The binder covers a largely hydrophobic surface, edged with polar and charged residues, on a helix-turn-helix protein from Pseudomonadota.

Target sequence: MSNNLQVIFSKRFKEARKAKGFTQEKLGIAIGLDEFVASTRINRYEKGIHQPDFQTLSNIAKVLDIPVAFLFADDELSKKILS

Starting minibinder, 74 residues: SSEEISEFYAELFRKLFRDFLRALRRSRTDDEISRFSGDDGAAEAVEDLARLALFYFLILLMLLRESLEFLRRQ

Computed backbone of the complex, before any changes:
Amino acid sequence: MSNNLQVIFSKRFKEARKAKGFTQEKLGIAIGLDEFVASTRINRYEKGIHQPDFQTLSNIAKVLDIPVAFLFADDELSKKILS
Amino acid sequence: SSEEISEFYAELFRKLFRDFLRALRRSRTDDEISRFSGDDGAAEAVEDLARLALFYFLILLMLLRESLEFLRRQ
């Protein structure tokens, strides 16, 4: 059974990062990751290999200036809030 | 509109809560299988499903907090 929540997060996270103009390295540094592992850690989140912990997820939402809810909305729900 | 945002949170919460309950049921079933078999592979599968259920639970708490903050600012 695949983890649909992880798939949704990975897709939305990459979309939001790109839409806000962050590289993986820049985003990782901005959310407080060590600069030597920043891009690798962000890449693993986008690939669905690792799940961010609660604090990291909160920092991601703050830096990207989006609600946490957006990162977990499937395509159907995203259409409802797009303006 | 604030009504659309409220409906969005309600629907997202319902979808995630349903998935949380599914994850809990699967974790309990896999634990029963591991207990019968005594297989370390089955124990690892149970741990992975438990981590998933915990992750769903934590996400639900974050969404609840966000929705309550949205409503409070209305």
């Amino acid at each position: 059974m695949s983890n649909n929540l992880q798939v949704i997060f990975s897709k939305r996270f990459k979309e939001a990062r790109k839409a806000k103009g962050f590289t993986q390295e820049k985003l990782g540094i901005a959310i407080g990751l060590d600069e030597f592992v920043a891009s690798t850690r962000i890449n693993r989140y986008e690939k669905g290999i690792h799940q961010p912990d609660f604090q990291t997820l909160s920092n991601i939402a703050k830096v990207l200036d989006i609600p946490v809810a957006f990162l977990f909305a499937d395509d159907e729900l995203s259409k409802k809030i797009l303006s | 509109s604030s009504e659309e945002i409220s409906e969005f949170y309600a629907e997202l919460f319902r979808k995630l809560f349903r998935d949380f309950l599914r994850a809990l049921r699967r974790s309990r079933t896999d634990d029963e299988i591991s207990r019968f078999s005594g297989d370390d592979g089955a124990a690892e599968a149970v741990e992975d499903l438990a981590r998933l259920a915990l992750f769903y639970f934590l996400i639900l708490l974050m969404l609840l907090r966000e929705s309550l903050e949205f409503l409070r600012r209305q």

All structures and effects on binding here are a model's plausible guesses, not measurements. Each step alters the reference, the best design so far. Substitutions always refer to the binder.

Step 1. Glu4 has no steady contact, Phe55 touches target Leu5 and Gln51, and Tyr56 touches the same leucine. What does E4K/F55W/Y56N do?

Prediction: The modelled interaction gets stronger, and this becomes the reference. Trp55 adds target Gln6, Phe9, Pro52 and Phe72, hydrogen-bonding to the proline's backbone. Lys4 reaches target Ile81 and Ser83, while Asn56 keeps the leucine contact. The larger indole ring probably helps, though its effect is not isolated.

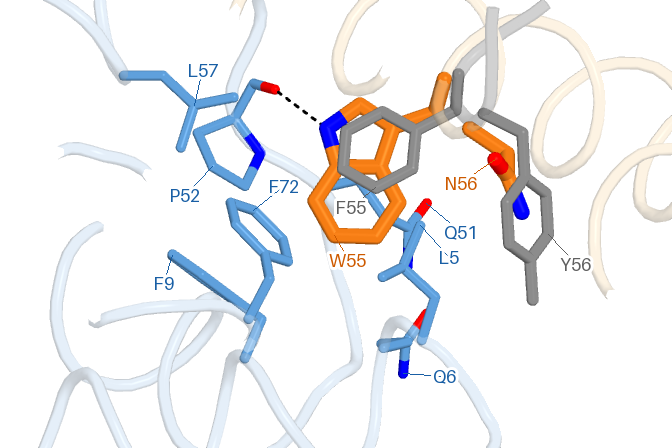
F55W/Y56N near target Leu5, Pro52 and Phe72, with old side chains gray, new ones orange and target residues blue. Throughout, dashed lines are the polar contacts of just the one model drawn; a bond that most other predictions lack is treated as absent in the text.

Step 2. Phe8 nestles among target Ala69, Phe70, Ala73, Leu77 and Ile81. Leu12 shares that patch, and Asn56 meets target Leu5. How does F8Y/L12I/N56E fare?

Prediction: It is far less likely to bind, by the model, which finds no reliable placement. A hydroxyl or carboxylate may be costly against nonpolar surface.

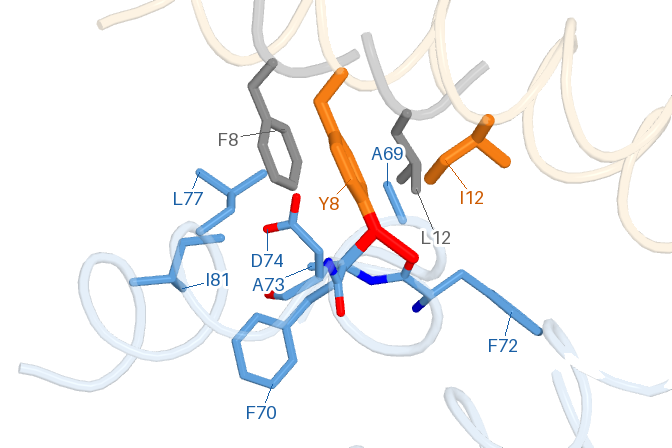
F8Y/L12I beside target Ala69, Phe70 and Leu77.

Step 3. What about F8M/L16Y, which changes the same phenylalanine along with Leu16, a neighbor of target Leu5?

Prediction: The pair is predicted to be severely damaging, leaving the binding geometry uncertain. Methionine may fill the patch less well than a flat ring, or tyrosine may crowd its site.

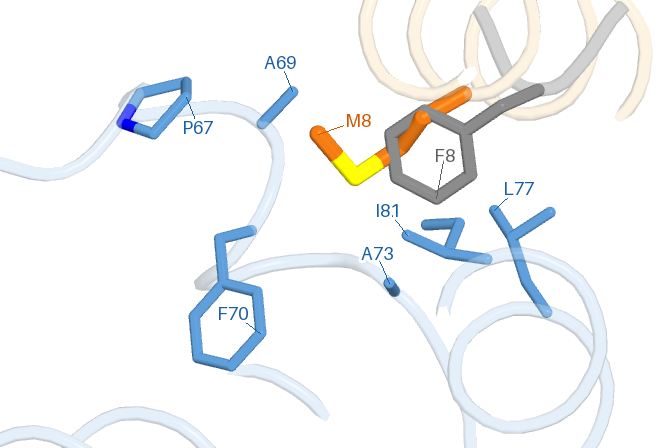
F8M among target Ala69, Phe70 and Ile81.

Step 4. Glu11 lies against target Leu77 and forms a salt bridge with target Lys80. What follows when it changes alongside Phe8 in F8H/E11Q?

Prediction: Much weaker binding is expected, with no dependable arrangement. Histidine is probably too polar for the patch, and glutamine cannot form the salt bridge.

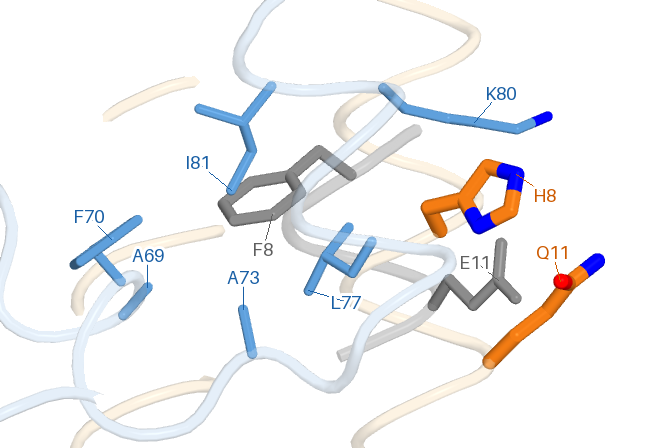
F8H/E11Q near target Ala69, Leu77 and Lys80.

Step 5. Asp19 grazes target Asn3, and Leu58 has no consistent partner. What is the effect of D19E/L58M?

Prediction: The pair is predicted to stabilize the complex and is carried forward. Met58 rests against target Asp53 and Phe54, while Glu19 only brushes target Asn4. Methionine's longer, flexible reach is a plausible explanation.

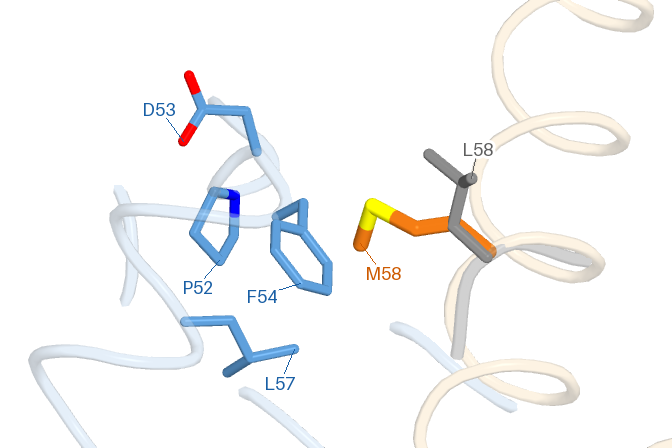
L58M beside target Asp53 and Phe54.

Step 6. With Glu19 just reaching target Asn4 and Ile33 making no lasting contact, how does E19K/I33R compare?

Prediction: It is predicted to bind more tightly and becomes the reference. Lys19 meets target Asn3, Leu12 gains target Phe72, and Arg33 has no partner. The added packing may outweigh Glu11's new proximity to the like-charged target Glu76.

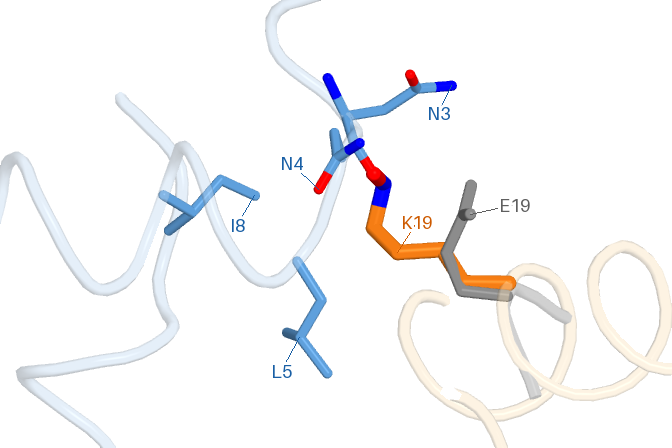
E19K near target Asn3 and Asn4.

Step 7. Leu52 touches target Gln51, Ile59 touches target Leu5 and Phe72, and Phe57 lacks a steady contact. What happens with L52N/F57R/I59V?

Prediction: The modelled interaction gets much weaker. Val59 keeps its partners, but Asn52 only skims the glutamine. Glu11 loses its salt bridge, and Leu12 leaves target Ala69 and Phe72. Despite gains at binder positions 62 and 63, the first helix seems less well seated.

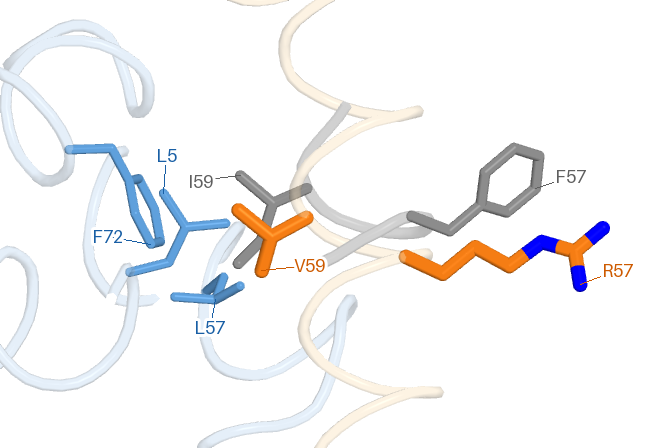
F57R/I59V with target Leu5, Leu57 and Phe72.

Step 8. Tyr9 and Leu12 both contact target Ala69, while Glu11 pairs with target Lys80. Where does Y9R/E11V/L12A lead?

Prediction: Binding becomes far less likely, by the model, and no trustworthy pose emerges. Shrinking the leucine and putting a charge beside the target's alanine probably undermine hydrophobic packing.

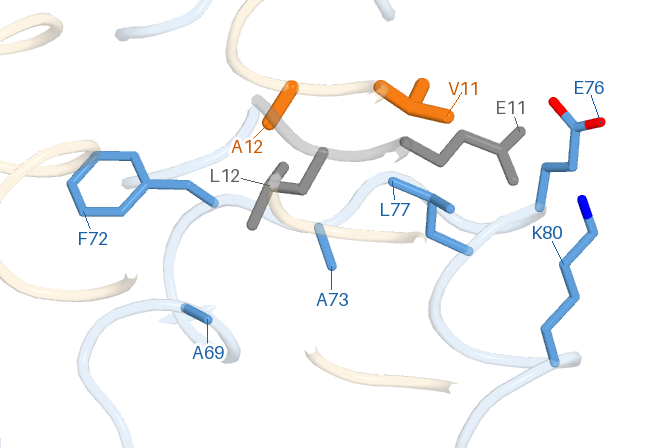
E11V/L12A overlaid on the reference pose, near target Ala69, Leu77 and Lys80.

Step 9. Arg51 brushes target Gln51, and Leu52 rests on it. What does R51L/L52F bring?

Prediction: This variant is predicted to bind more weakly. Leu51 still brushes the glutamine and Phe52 adds target Asn3, so the contacts do not explain the decline.

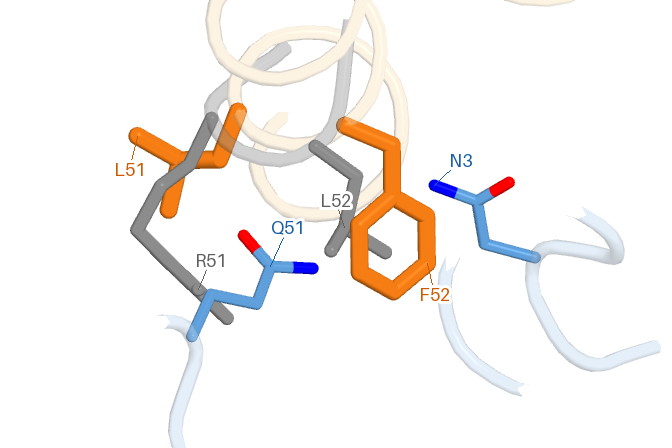
R51L/L52F beside target Asn3 and Gln51.

Step 10. Met62 covers target Phe54 and Leu57, and Glu66 hydrogen-bonds to the backbone of target Val68 and Ala69. What if both change, with the salt-bridging Glu11, in E11W/M62G/E66V?

Prediction: The set is predicted to destabilize the complex greatly, and the binder cannot be placed with confidence. Likely reasons are that glycine removes packing and loosens helices, and that valine's side chain cannot accept hydrogen bonds.

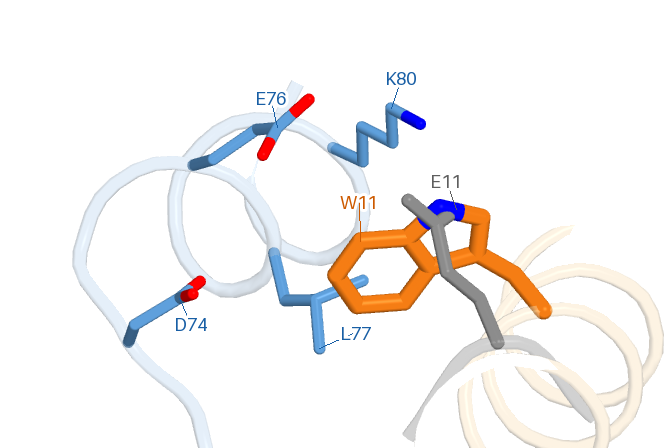
E11W overlaid on the reference pose, near target Glu76, Leu77 and Lys80.

Step 11. Neither Arg26 nor Leu49 steadily touches the target. How does R26Q/L49A turn out?

Prediction: It is predicted to be tolerated, with about the same binding, and the reference stays. Both positions remain out of contact, which probably explains this, although Lys19 picks up target Leu5.

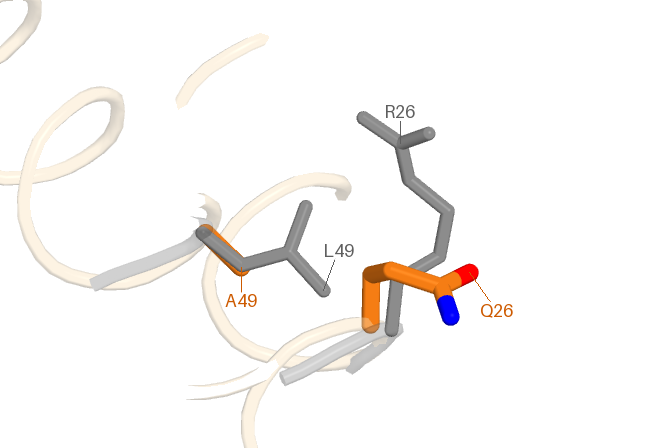
R26Q/L49A, with no target residue close enough to draw.

Step 12. Thr29 and Asp31 lack target partners, while Ile59 meets target Leu5 and Phe72. What comes of T29E/D31Q/I59V?

Prediction: The modelled interaction weakens. Val59 retains both contacts, but Leu12 loses target Phe72. Step 7 also contains I59V, hinting that valine fills this space less well.

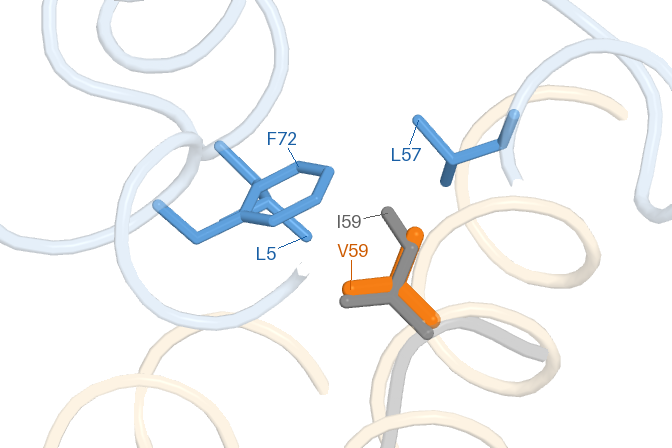
I59V among target Leu5, Leu57 and Phe72.

Step 13. Arg51 skims target Gln51, and Met62 lies on target Phe54 and Leu57. What does R51L/M62I do?

Prediction: It is less likely to bind, by the model. Leu51 makes no steady contact, and Ile62 trades target Leu57 for Val68. Branching may fit poorly here, but R51L, shared with step 9, could also be responsible.

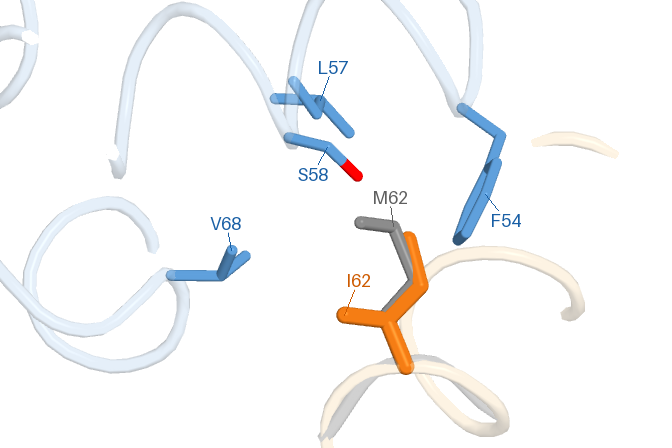
M62I near target Phe54, Leu57 and Val68.

Step 14. Phe8 and Glu11 share target Leu77, Leu52 meets target Gln51, and Glu66 holds the target backbone. How does F8L/E11R/L52F/E66A fare?

Prediction: It is predicted to be highly damaging, with no credible pose. Losing both the aromatic ring and the backbone hydrogen bonds is a likely cause.

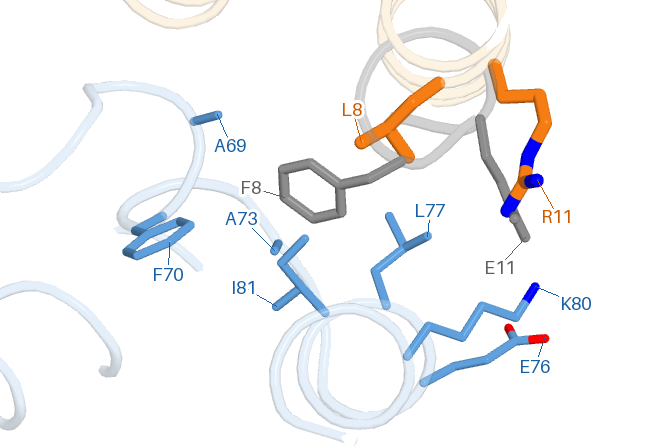
F8L/E11R overlaid on the reference pose, near target Phe70, Leu77 and Lys80.

Step 15. Lys19 touches target Asn3, Leu63 touches target Val68 and Ala69, and Phe20 and Asp48 have no steady partners. What results from K19E/F20V/D48Q/L63V?

Prediction: The set is predicted to be advantageous and becomes the reference. Glu19 hydrogen-bonds to target Asn4 and meets target Leu5, Asn56 bonds to target Asn3, and Val63 keeps only the alanine. The new hydrogen bonds may offset packing lost by Leu12 and Ile59. Since step 6 makes the opposite swap at position 19, context probably matters more than charge there.

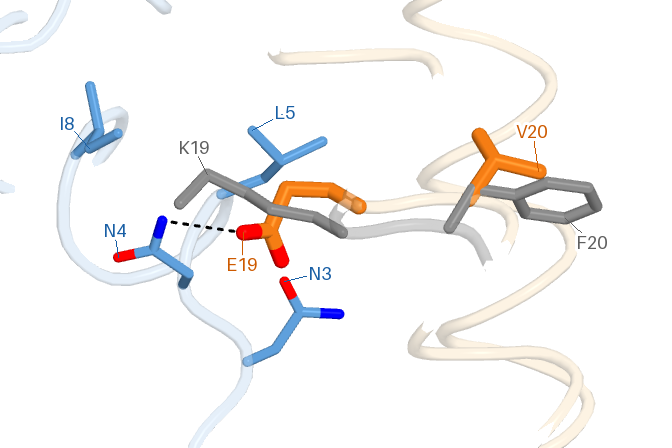
K19E/F20V beside target Asn3, Asn4 and Leu5.

Step 16. Leu12 contacts target Ala69 and Leu77, Arg26 now touches target Met1, and Glu66 bonds to the target backbone. What about L12F/R26K/E66Q?

Prediction: Far weaker binding is predicted. Phe12 adds target Phe72, but Gln66 loses the backbone bonds, Lys26 has no partner, and Tyr9, Asn56 and Arg65 shed contacts. The target's backbone amides may need a charged acceptor.

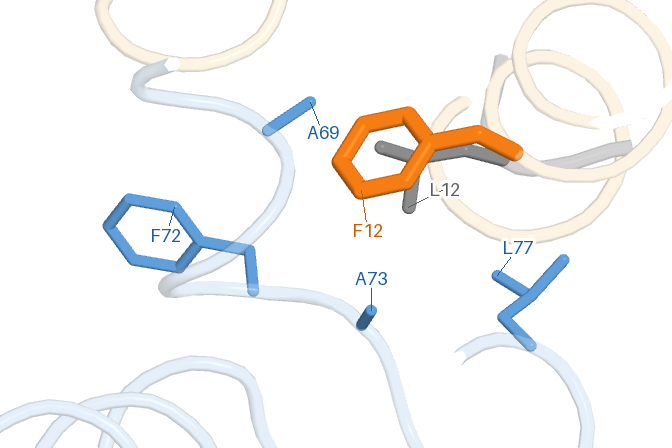
L12F among target Ala69, Phe72 and Leu77.

Step 17. Glu11 sits near target Glu76, Leu12 against target Ala69 and Leu77, and Ile59 on target Phe72. What follows from E11K/L12Y/I59M?

Prediction: The complex is predicted to be strongly destabilized, with no reliable geometry. Lysine should relieve repulsion by the target's glutamate, but tyrosine's bulk or methionine's shape may override any benefit.

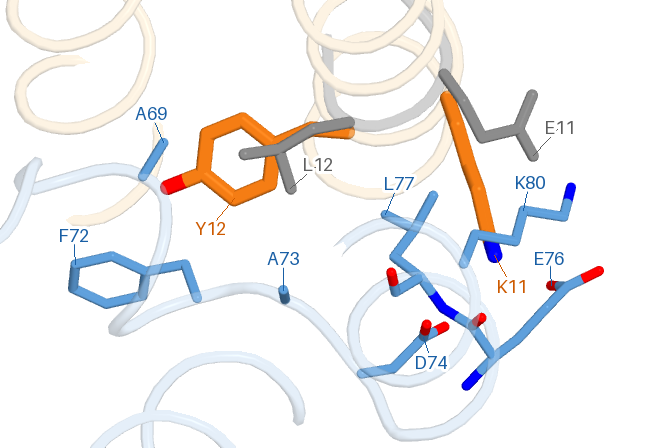
E11K/L12Y overlaid on the reference pose, near target Ala69, Glu76 and Leu77.

Step 18. Lys15 forms salt bridges with target Asp74 and Glu76, while Ile59 and Met62 cover target Phe72, Phe54 and Leu57. How does K15Y/I59M/M62F compare?

Prediction: The model makes binding much less likely and leaves the pose unresolved. Tyrosine forfeits both salt bridges, and a rigid ring at position 62 may crowd the interface.

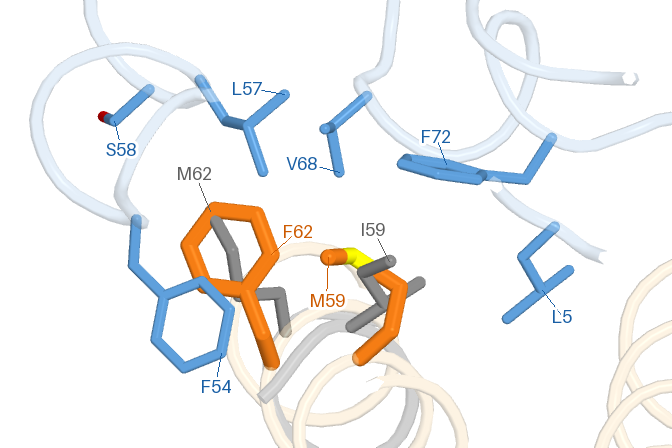
I59M/M62F near target Phe54, Leu57 and Phe72.

The best design is the reference from step 15, which builds on steps 1, 5 and 6. Its net substitutions are E4K/D19E/F20V/I33R/D48Q/F55W/Y56N/L58M/L63V. It is predicted to bind far more tightly than the start, through a confidently modelled interface.

Final sequence: SSEKISEFYAELFRKLFREVLRALRRSRTDDERSRFSGDDGAAEAVEQLARLALWNFMILLMVLRESLEFLRRQ

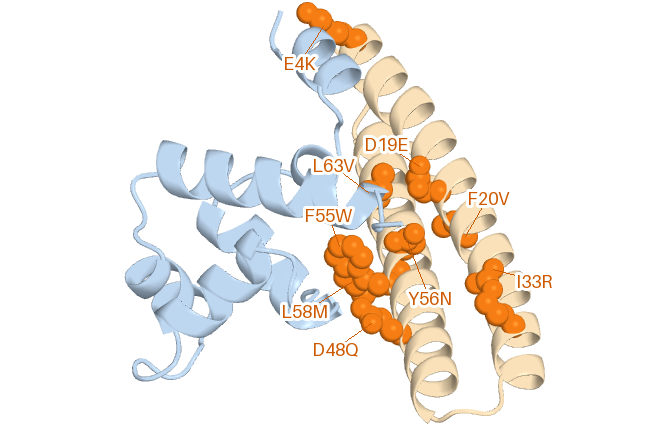
The final complex, with the target pale blue, the binder pale orange and side chains that differ from the start as orange spheres.

The predictions favor a hydrophobic center with polar anchors around it. On the binder's first helix, that means Phe8 and Leu12 against target Ala69 and Leu77, a positive Lys15 facing target Asp74 and Glu76, and hydrogen-bonding side chains at positions 4 and 19. On the second, they favor a broad Trp55 bonded to the backbone of target Pro52, Ile59 on target Phe72, flexible Met58 and Met62 around target Phe54, and the Glu66 carboxylate on the backbone of target Val68 and Ala69.

They disfavor replacing binder Phe8, reshaping positions 12, 59 or 62, and removing the charge at 15, 51 or 66. Because the substitutions come in groups, each of these preferences remains an inference.